Biochemist: The target is UPF0102 protein BVG79_00261, with this sequence: MTNGLRNTLQGAAAEDAVLRHYQALGANLLHRRWRGAGAEIDLILQHADLTLFVEVKSAPTFDRAAFALSPAQAQRIIRAADSYMAGRLQPTRLDLALVDGQGHVRVIENAFFI

The starting minibinder is: MTEEERKRLEEFVKAFGTMLNEFEQKLREAEEGGGDDEEEIIRLFNELVSFLRIIFAIYKLAIERDDND

Modelled complex:
């Protein structure tokens, strides 16, 4: 198995762990790897009236996962989330979800303001 | 904090400064009766807040790691 395929499988596992985290809190999946406005949003979920946008980062440690986010990526994600809402008035939140090497999930809620 | 982490944080701070300059310019234009930039001003404000939150969150994680060491 090549490193590219292994990294893809590890990324999918991290997204699954994050999805399960939110589903345990009562959120429902709307989209996975949604593309718009030149960016890709890893997870879009609905919890009651709240539309949740989640960027997933994984690394051996939480701090390394957080530092993997670049300013350019952050800007594109914010714009993509805004585009997805297209003027709808529903409450939104944009979270940064971190996954460590053991699969533990830590969420920085509202890491992006939209 | 590693050198890579410091570089990434500096990138966010530089991007924030650039957006702040653009925001200030748009505010001055609106005050001078420059017209119809309200939507762009709101967008710039939201991006500024987002970058500030990210800077604080990342910095807090770096401090938390160092304090546990």
């Amino acid at each position: 198995m090549t490193n590219g395929l292994r990294n893809t499988l590890q990324g999918a596992a991290a997204e699954d762990a994050v999805l399960r985290h939110y589903q345990a809190l009562g959120a429902n999946l709307l989209h996975r790897r949604w593309r718009g406005a030149g960016a890709e949003i890893d997870l879009i979920l609905q919890h009651a009236d709240l539309t949740l946008f989640v960027e997933v980062k994984s690394a051996p440690t939480f701090d390394r996962a957080a530092f993997a986010l670049s300013p350019a990526q952050a800007q594109r994600i914010i714009r993509a989330a805004d585009s997805y809402m297209a003027g709808r008035l529903q409450p939104t939140r944009l979270d940064l979800a971190l996954v460590d090497g053991q699969g533990h999930v830590r969420v920085i809620e509202n890491a992006f303001f939209i | 904090m590693t050198e890579e982490e410091r570089k990434r944080l500096e990138e966010f701070v530089k991007a924030f400064g650039t957006m702040l300059n653009e925001f200030e310019q748009k505010l001055r234009e609106a005050e001078e009766g420059g017209g119809d930039d309200e939507e762009e001003i709101i967008r710039l404000f939201n991006e500024l807040v987002s970058f500030l939150r990210i800077i604080f969150a990342i910095y807090k994680l770096a401090i938390e790691r160092d304090d546990n060491d």

Structural biologist: Every structure and binding outcome here comes from a prediction, not a measurement.

Biochemist: What does the binder swap S50T do to affinity?

Structural biologist: It reduces predicted affinity, so we keep the starting design. Ser50, on the binder's second helix, sits against target Ile78, Phe112 and Phe113 and hydrogen-bonds to the Phe113 backbone. The variant has no reliable placement on the target. Threonine keeps the hydroxyl, so I suspect its extra methyl group crowds a snug site.

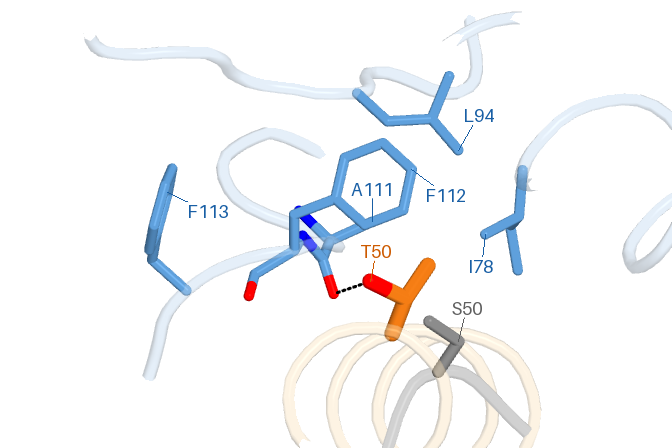
S50T is shown near target Ile78, Phe112 and Phe113, with the old side chain gray, the new one orange and target residues blue. These views use one predicted model apiece and draw its polar contacts as dashes; only those that persist from model to model count as bonds in the text.

Biochemist: Tell me if F51G compromises binding.

Structural biologist: Yes, predicted binding is weaker, and Phe51 stays. Its ring extends from the second helix to target Pro71 and Gln75. The variant's contacts are uncertain, but glycine removes that nonpolar surface and tends to loosen helices, and either effect could matter.

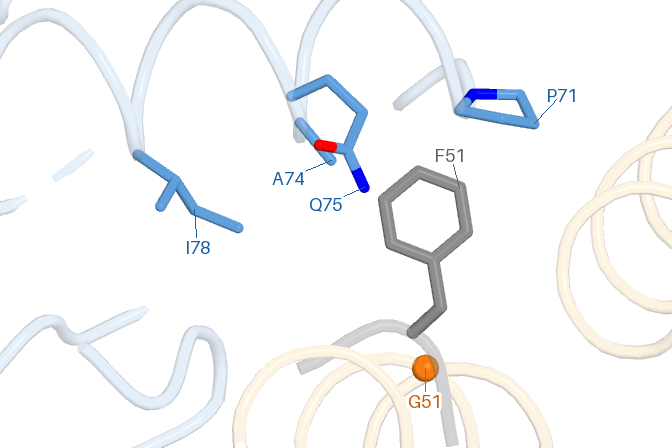
F51G is shown with target Pro71, Ala74, Gln75 and Ile78.

Biochemist: Is S50M something I'd regret ordering?

Structural biologist: Probably; modelled binding gets worse, so it is dropped. No dependable complex emerges. Methionine lacks serine's hydroxyl for bonding to the target's Phe113 backbone and needs more space beside Ile78 and Phe112. Together with threonine, it suggests there is little spare room here.

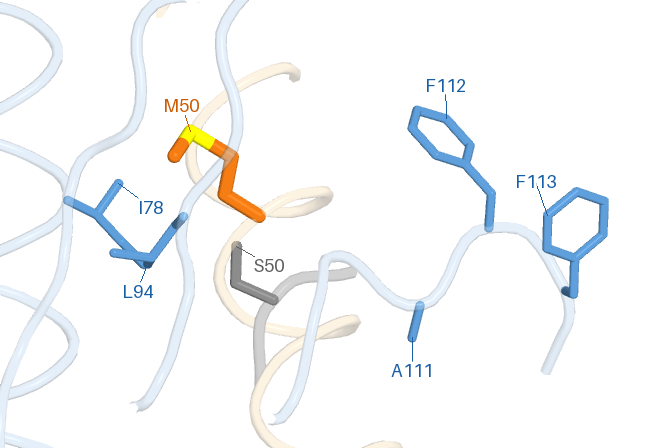
S50M is shown with target Ile78, Phe112 and Phe113.

Biochemist: How do E5N and E47A together alter recognition of the target?

Structural biologist: Predicted recognition worsens, and the pair is set aside. Glu5, on the binder's first helix, touches target Phe67 and lies near the similarly negative Asp63. Glu47, on the second, hydrogen-bonds to target Gln75 and forms a salt bridge with Arg79. Alanine can do neither, but with two swaps and no trustworthy structure, this variant alone cannot assign blame.

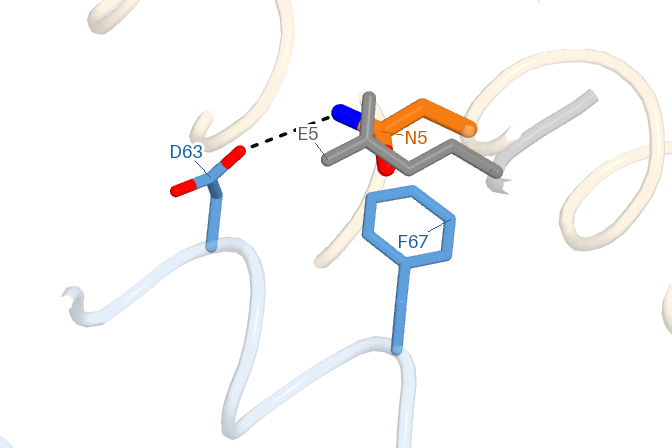
E5N is shown with target Asp63 and Phe67.

Biochemist: Is the R8L, F51S variant expected to keep, gain or lose binding?

Structural biologist: It is expected to lose some, and neither swap is kept. Arg8, on the binder's first helix, hydrogen-bonds to the backbone of target Phe67, Ala68 and Leu69, which leucine's side chain cannot do. Serine at 51 removes the ring lying against target Pro71 and Gln75. Either loss could contribute, though the new arrangement is unresolved.

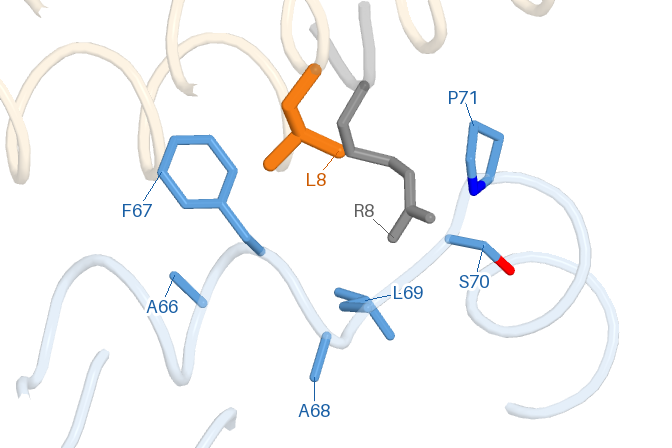
R8L is shown with target Phe67, Ala68, Leu69 and Ser70.

Biochemist: After R53H and I54V, does binding go down?

Structural biologist: No, it stays about level in the prediction, so the starting design remains the best design so far. On the second helix, Arg53 hydrogen-bonds to target Asn110 and leans on Phe113. Histidine still touches Phe113 and bonds to the backbones of Asn110 and Ala111. Valine at 54 meets target Phe112, as isoleucine does. Those similar contacts may explain the tolerance, although binder Glu47 loses its bond to Gln75 and Ser50 its close fit against Phe113.

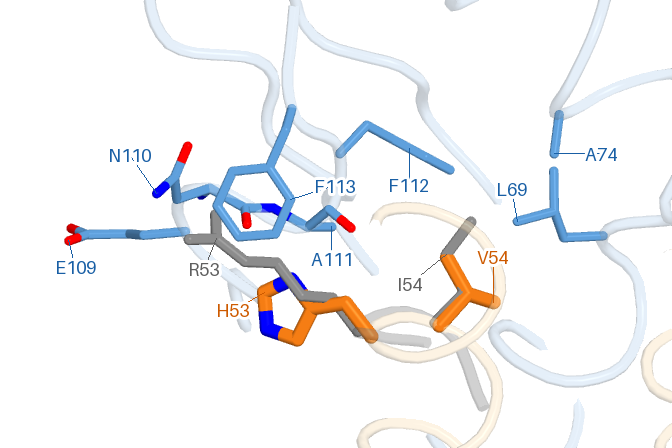
R53H and I54V are shown with target Asn110, Ala111, Phe112 and Phe113.

Biochemist: What do F12I and R65Q do to affinity?

Structural biologist: They sharply reduce computed affinity and are discarded. Phe12, on the binder's first helix, covers target Leu69, Ser70, Pro71 and Ala74, while binder Arg65 pairs with target Asp63. Isoleucine lacks the broad ring and glutamine lacks the charge. The variant cannot be placed with confidence, and I cannot separate the two effects.

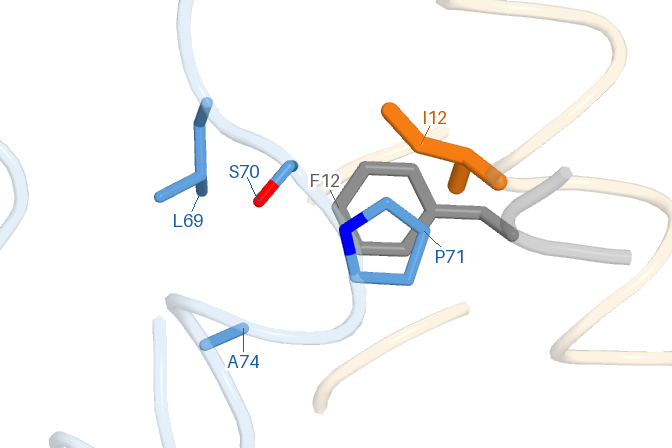
F12I is shown with target Leu69, Ser70, Pro71 and Ala74.

Biochemist: Tell me if E5N alone compromises binding.

Structural biologist: No, predicted binding is about the same, and without a gain Glu5 stays. Asparagine keeps the contact with target Phe67 and replaces the like-charge encounter with Asp63 by a hydrogen bond. Binder Arg8 and Ser50 lose their packing with target Ser70 and Phe113, respectively. This points to E47A as the likelier cause of the earlier pair's decline.

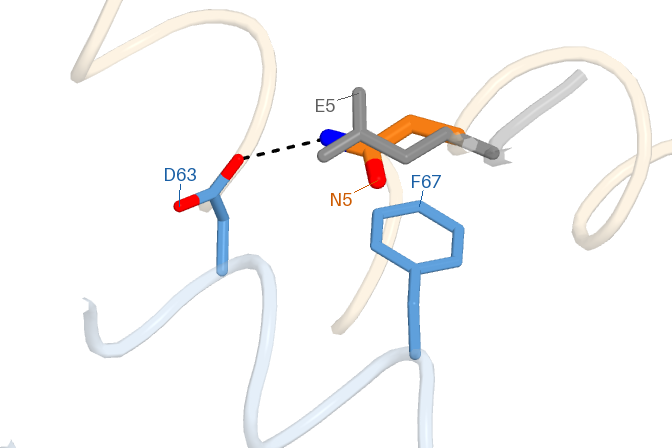
E5N is shown beside target Asp63 and Phe67.

Biochemist: Would I regret ordering F12L, S50T, A62V and E64Q together?

Structural biologist: Probably; predicted binding gets far worse, so none is kept. In the binder, the swaps remove the Phe12 ring, enlarge Ala62 beside target Phe67, and neutralize Glu64, which pairs with target Arg106. S50T is already unfavorable alone. The steeper fall suggests the others add harm, but there is no credible complex to show how.

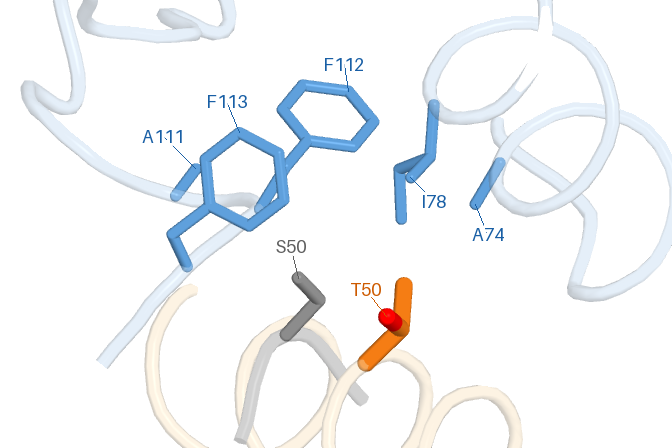
S50T is shown with target Ala74, Ile78, Phe112 and Phe113.

Biochemist: How do V49K and E64A alter recognition?

Structural biologist: Modelled recognition improves, making this the best design so far. Both sit on the second helix. Lysine at 49 touches target Phe113 as valine does, plausibly through its hydrocarbon stem, while alanine at 64 gives up the salt bridge to target Arg106. Binder Asn46 gains contact with target Ile114, and binder Arg53 reaches Ala111 but loses a hydrogen bond to Asn110. These mixed changes don't clearly explain the gain.

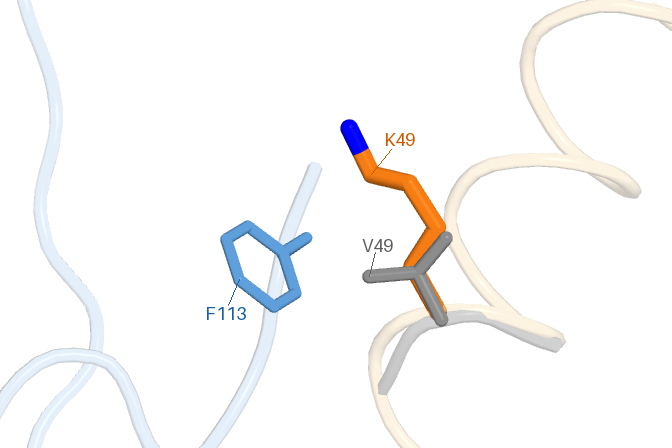
V49K is shown with target Phe113.

Biochemist: On that new background, should S50W keep, gain or lose binding?

Structural biologist: It is predicted to lose a great deal, so Ser50 stays. No convincing bound structure results. Tryptophan probably cannot fit where serine nestles against target Ile78 and Phe112 and bonds to the Phe113 backbone. Threonine, methionine and tryptophan all fare worse, consistent with a need for a small hydrogen-bonding side chain.

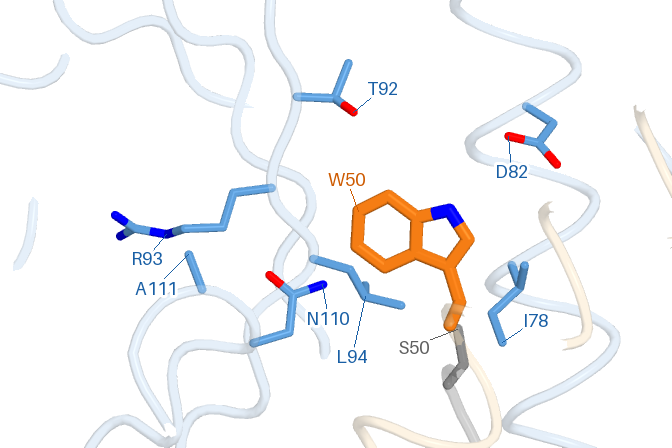
S50W is shown with target Ile78, Asp82, Leu94 and Ala111.

Biochemist: After E11D, F12W, N46K and F51A, does binding go down?

Structural biologist: Yes, steeply in the prediction, and the set is dropped. Binder Glu11, Phe12 and Phe51 all touch target Pro71, while binder Asn46 meets Phe113 and Ile114. Shortening one side chain, enlarging a ring and deleting another may spoil the fit around that proline. The new geometry is uncertain, so no single swap can be blamed.

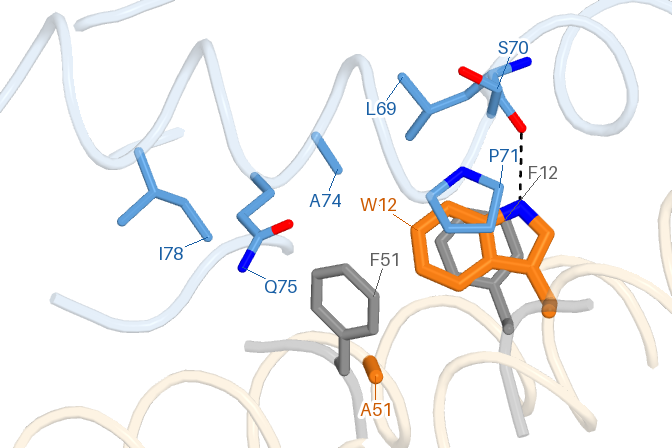
F12W and F51A are shown with target Leu69, Pro71, Ala74, Gln75 and Ile78.

Biochemist: What do R8M, R43G, I58D and L61F do to affinity?

Structural biologist: They greatly reduce predicted affinity, and none carries forward. Binder Arg43 and Leu61 only graze the target, so I suspect the other two more. Methionine cannot make Arg8's bonds to the target backbone, and aspartate at 58 would put a charge against target Phe67. Without a reliable complex, that remains an inference.

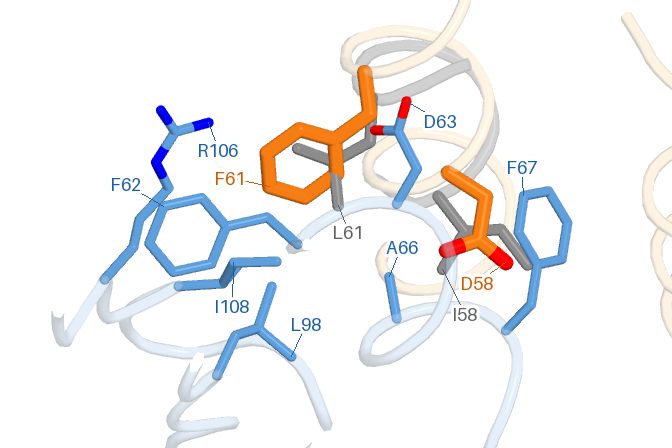
L61F and I58D are shown with target Asp63, Ala66, Phe67 and Arg106.

Biochemist: Tell me if I58L compromises binding.

Structural biologist: It doesn't; it strengthens predicted binding and joins the best design so far. Isoleucine at this second-helix position touches target Phe67, whereas leucine reaches Ala66 too. They are equal in size and both nonpolar, so moving the branch point probably gives a better fit. Leucine also generally favors helices.

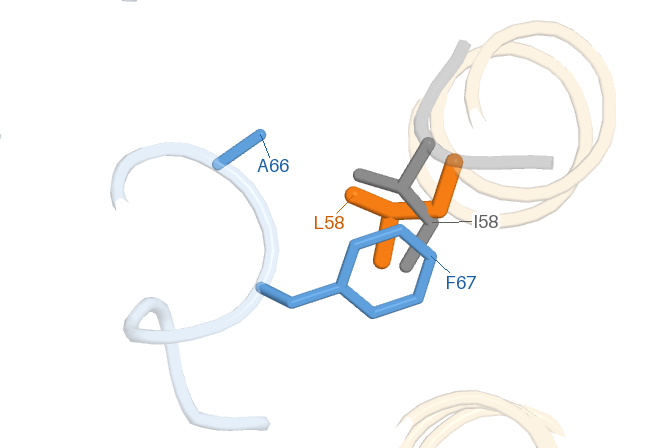
I58L is shown with target Ala66 and Phe67.

Biochemist: Is R43L one I'd regret ordering?

Structural biologist: Not by the prediction: binding improves, and the swap is kept. Arg43, on the second helix, only brushes target Asp82, while leucine settles against it. Binder Glu47 also gains close contacts with target Gln75 and Ile78. Removing a positive charge near target Arg79 may help this part of the helix sit closer.

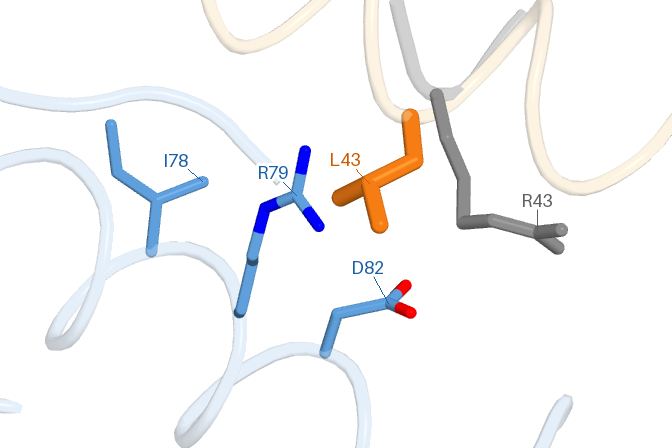
R43L is shown with target Ile78, Arg79 and Asp82.

Biochemist: How do E5T, L43E, N46S and E47Q alter recognition?

Structural biologist: Predicted recognition worsens greatly, so the best design so far stands. In the binder, Thr5 still touches target Phe67, but Glu43 loses leucine's contact with Asp82, perhaps through charge repulsion. Ser46 trades contact with target Ile114 for a bond to the Phe113 backbone. Gln47 keeps the hydrogen bond to target Gln75 but loses the Arg79 salt bridge and its surrounding packing. Binder Ile54 also parts from Leu69. The lost salt bridge echoes E47A, though neither swap at 47 is tested alone.

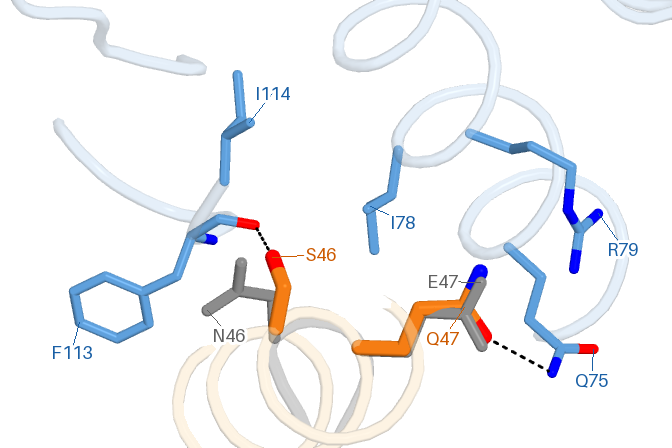
E47Q and N46S are shown with target Gln75, Arg79, Phe113 and Ile114.

Biochemist: Is the N46K, K49L, R53K, L61I variant expected to keep, gain or lose binding?

Structural biologist: It is expected to gain, and all four second-helix swaps are kept. Lys46 retains asparagine's contact with target Ile114, touches Phe113 and adds a salt bridge to Asp82. Leu49 offers target Phe113 a fully nonpolar neighbor. Lys53 bonds to the target backbone at Asn110 and Phe112, where arginine uses Glu109 and Asn110. Ile61 rests against target Asp63 and Phe67, whereas leucine only skims the surface.

Elsewhere, binder Glu5 is no longer close to target Asp63, and Ala15 and Glu47 lose packing with target Pro71 and Arg79, respectively. The new salt bridge is a plausible contributor, but the credit belongs to the set.

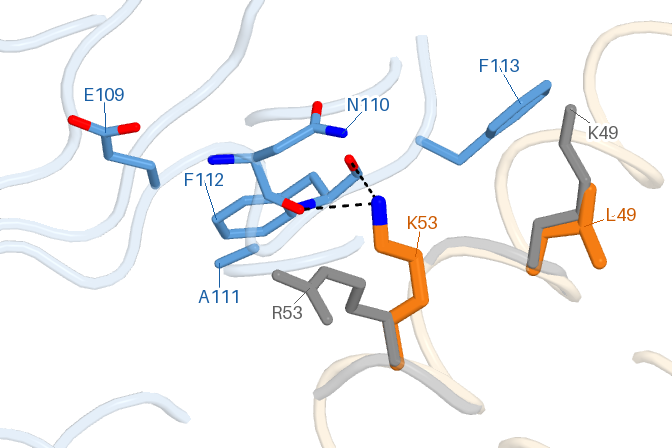
R53K and K49L are shown with target Asn110, Ala111, Phe112 and Phe113.

Biochemist: Which design is best overall?

Structural biologist: That last variant, whose predicted binding is far better than the starting design's. It carries R43L, N46K, V49L, R53K, I58L, L61I and E64A, and its interface is modelled with confidence.

Its sequence is: MTEEERKRLEEFVKAFGTMLNEFEQKLREAEEGGGDDEEEIILLFKELLSFLKIIFALYKIAIARDDND

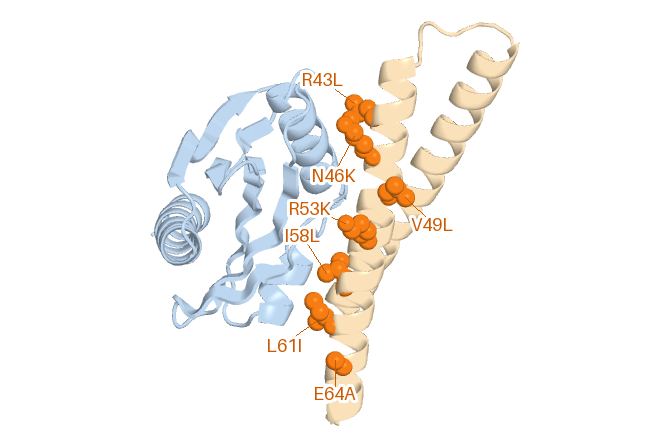
The final complex is shown with the target pale blue, the binder pale orange and side chains that differ from the start as orange spheres.

Biochemist: What does this target want from a binder?

Structural biologist: The predictions favor a closely fitted nonpolar center: binder Phe12 and Phe51 around target Pro71, Leu58 against Ala66 and Phe67, and aliphatic side chains at binder positions 49 and 54 against Phe113 and Phe112. Position 50 favors serine, small and able to bond to the target backbone.

Around that center, they favor complementary charges, with binder Lys46, Glu47 and Arg65 facing target Asp82, Arg79 and Asp63. Hydrogen-bond donors at binder positions 8 and 53 engage the target backbone, and leucine suits position 43. The salt bridge from position 64 appears dispensable.

They disfavor enlarging Ser50 or stripping away the Phe51 ring. Replacing Arg8 or Phe12, neutralizing Glu47, or putting an acid at 43 or 58 also looks unfavorable, though that evidence comes only from combined swaps.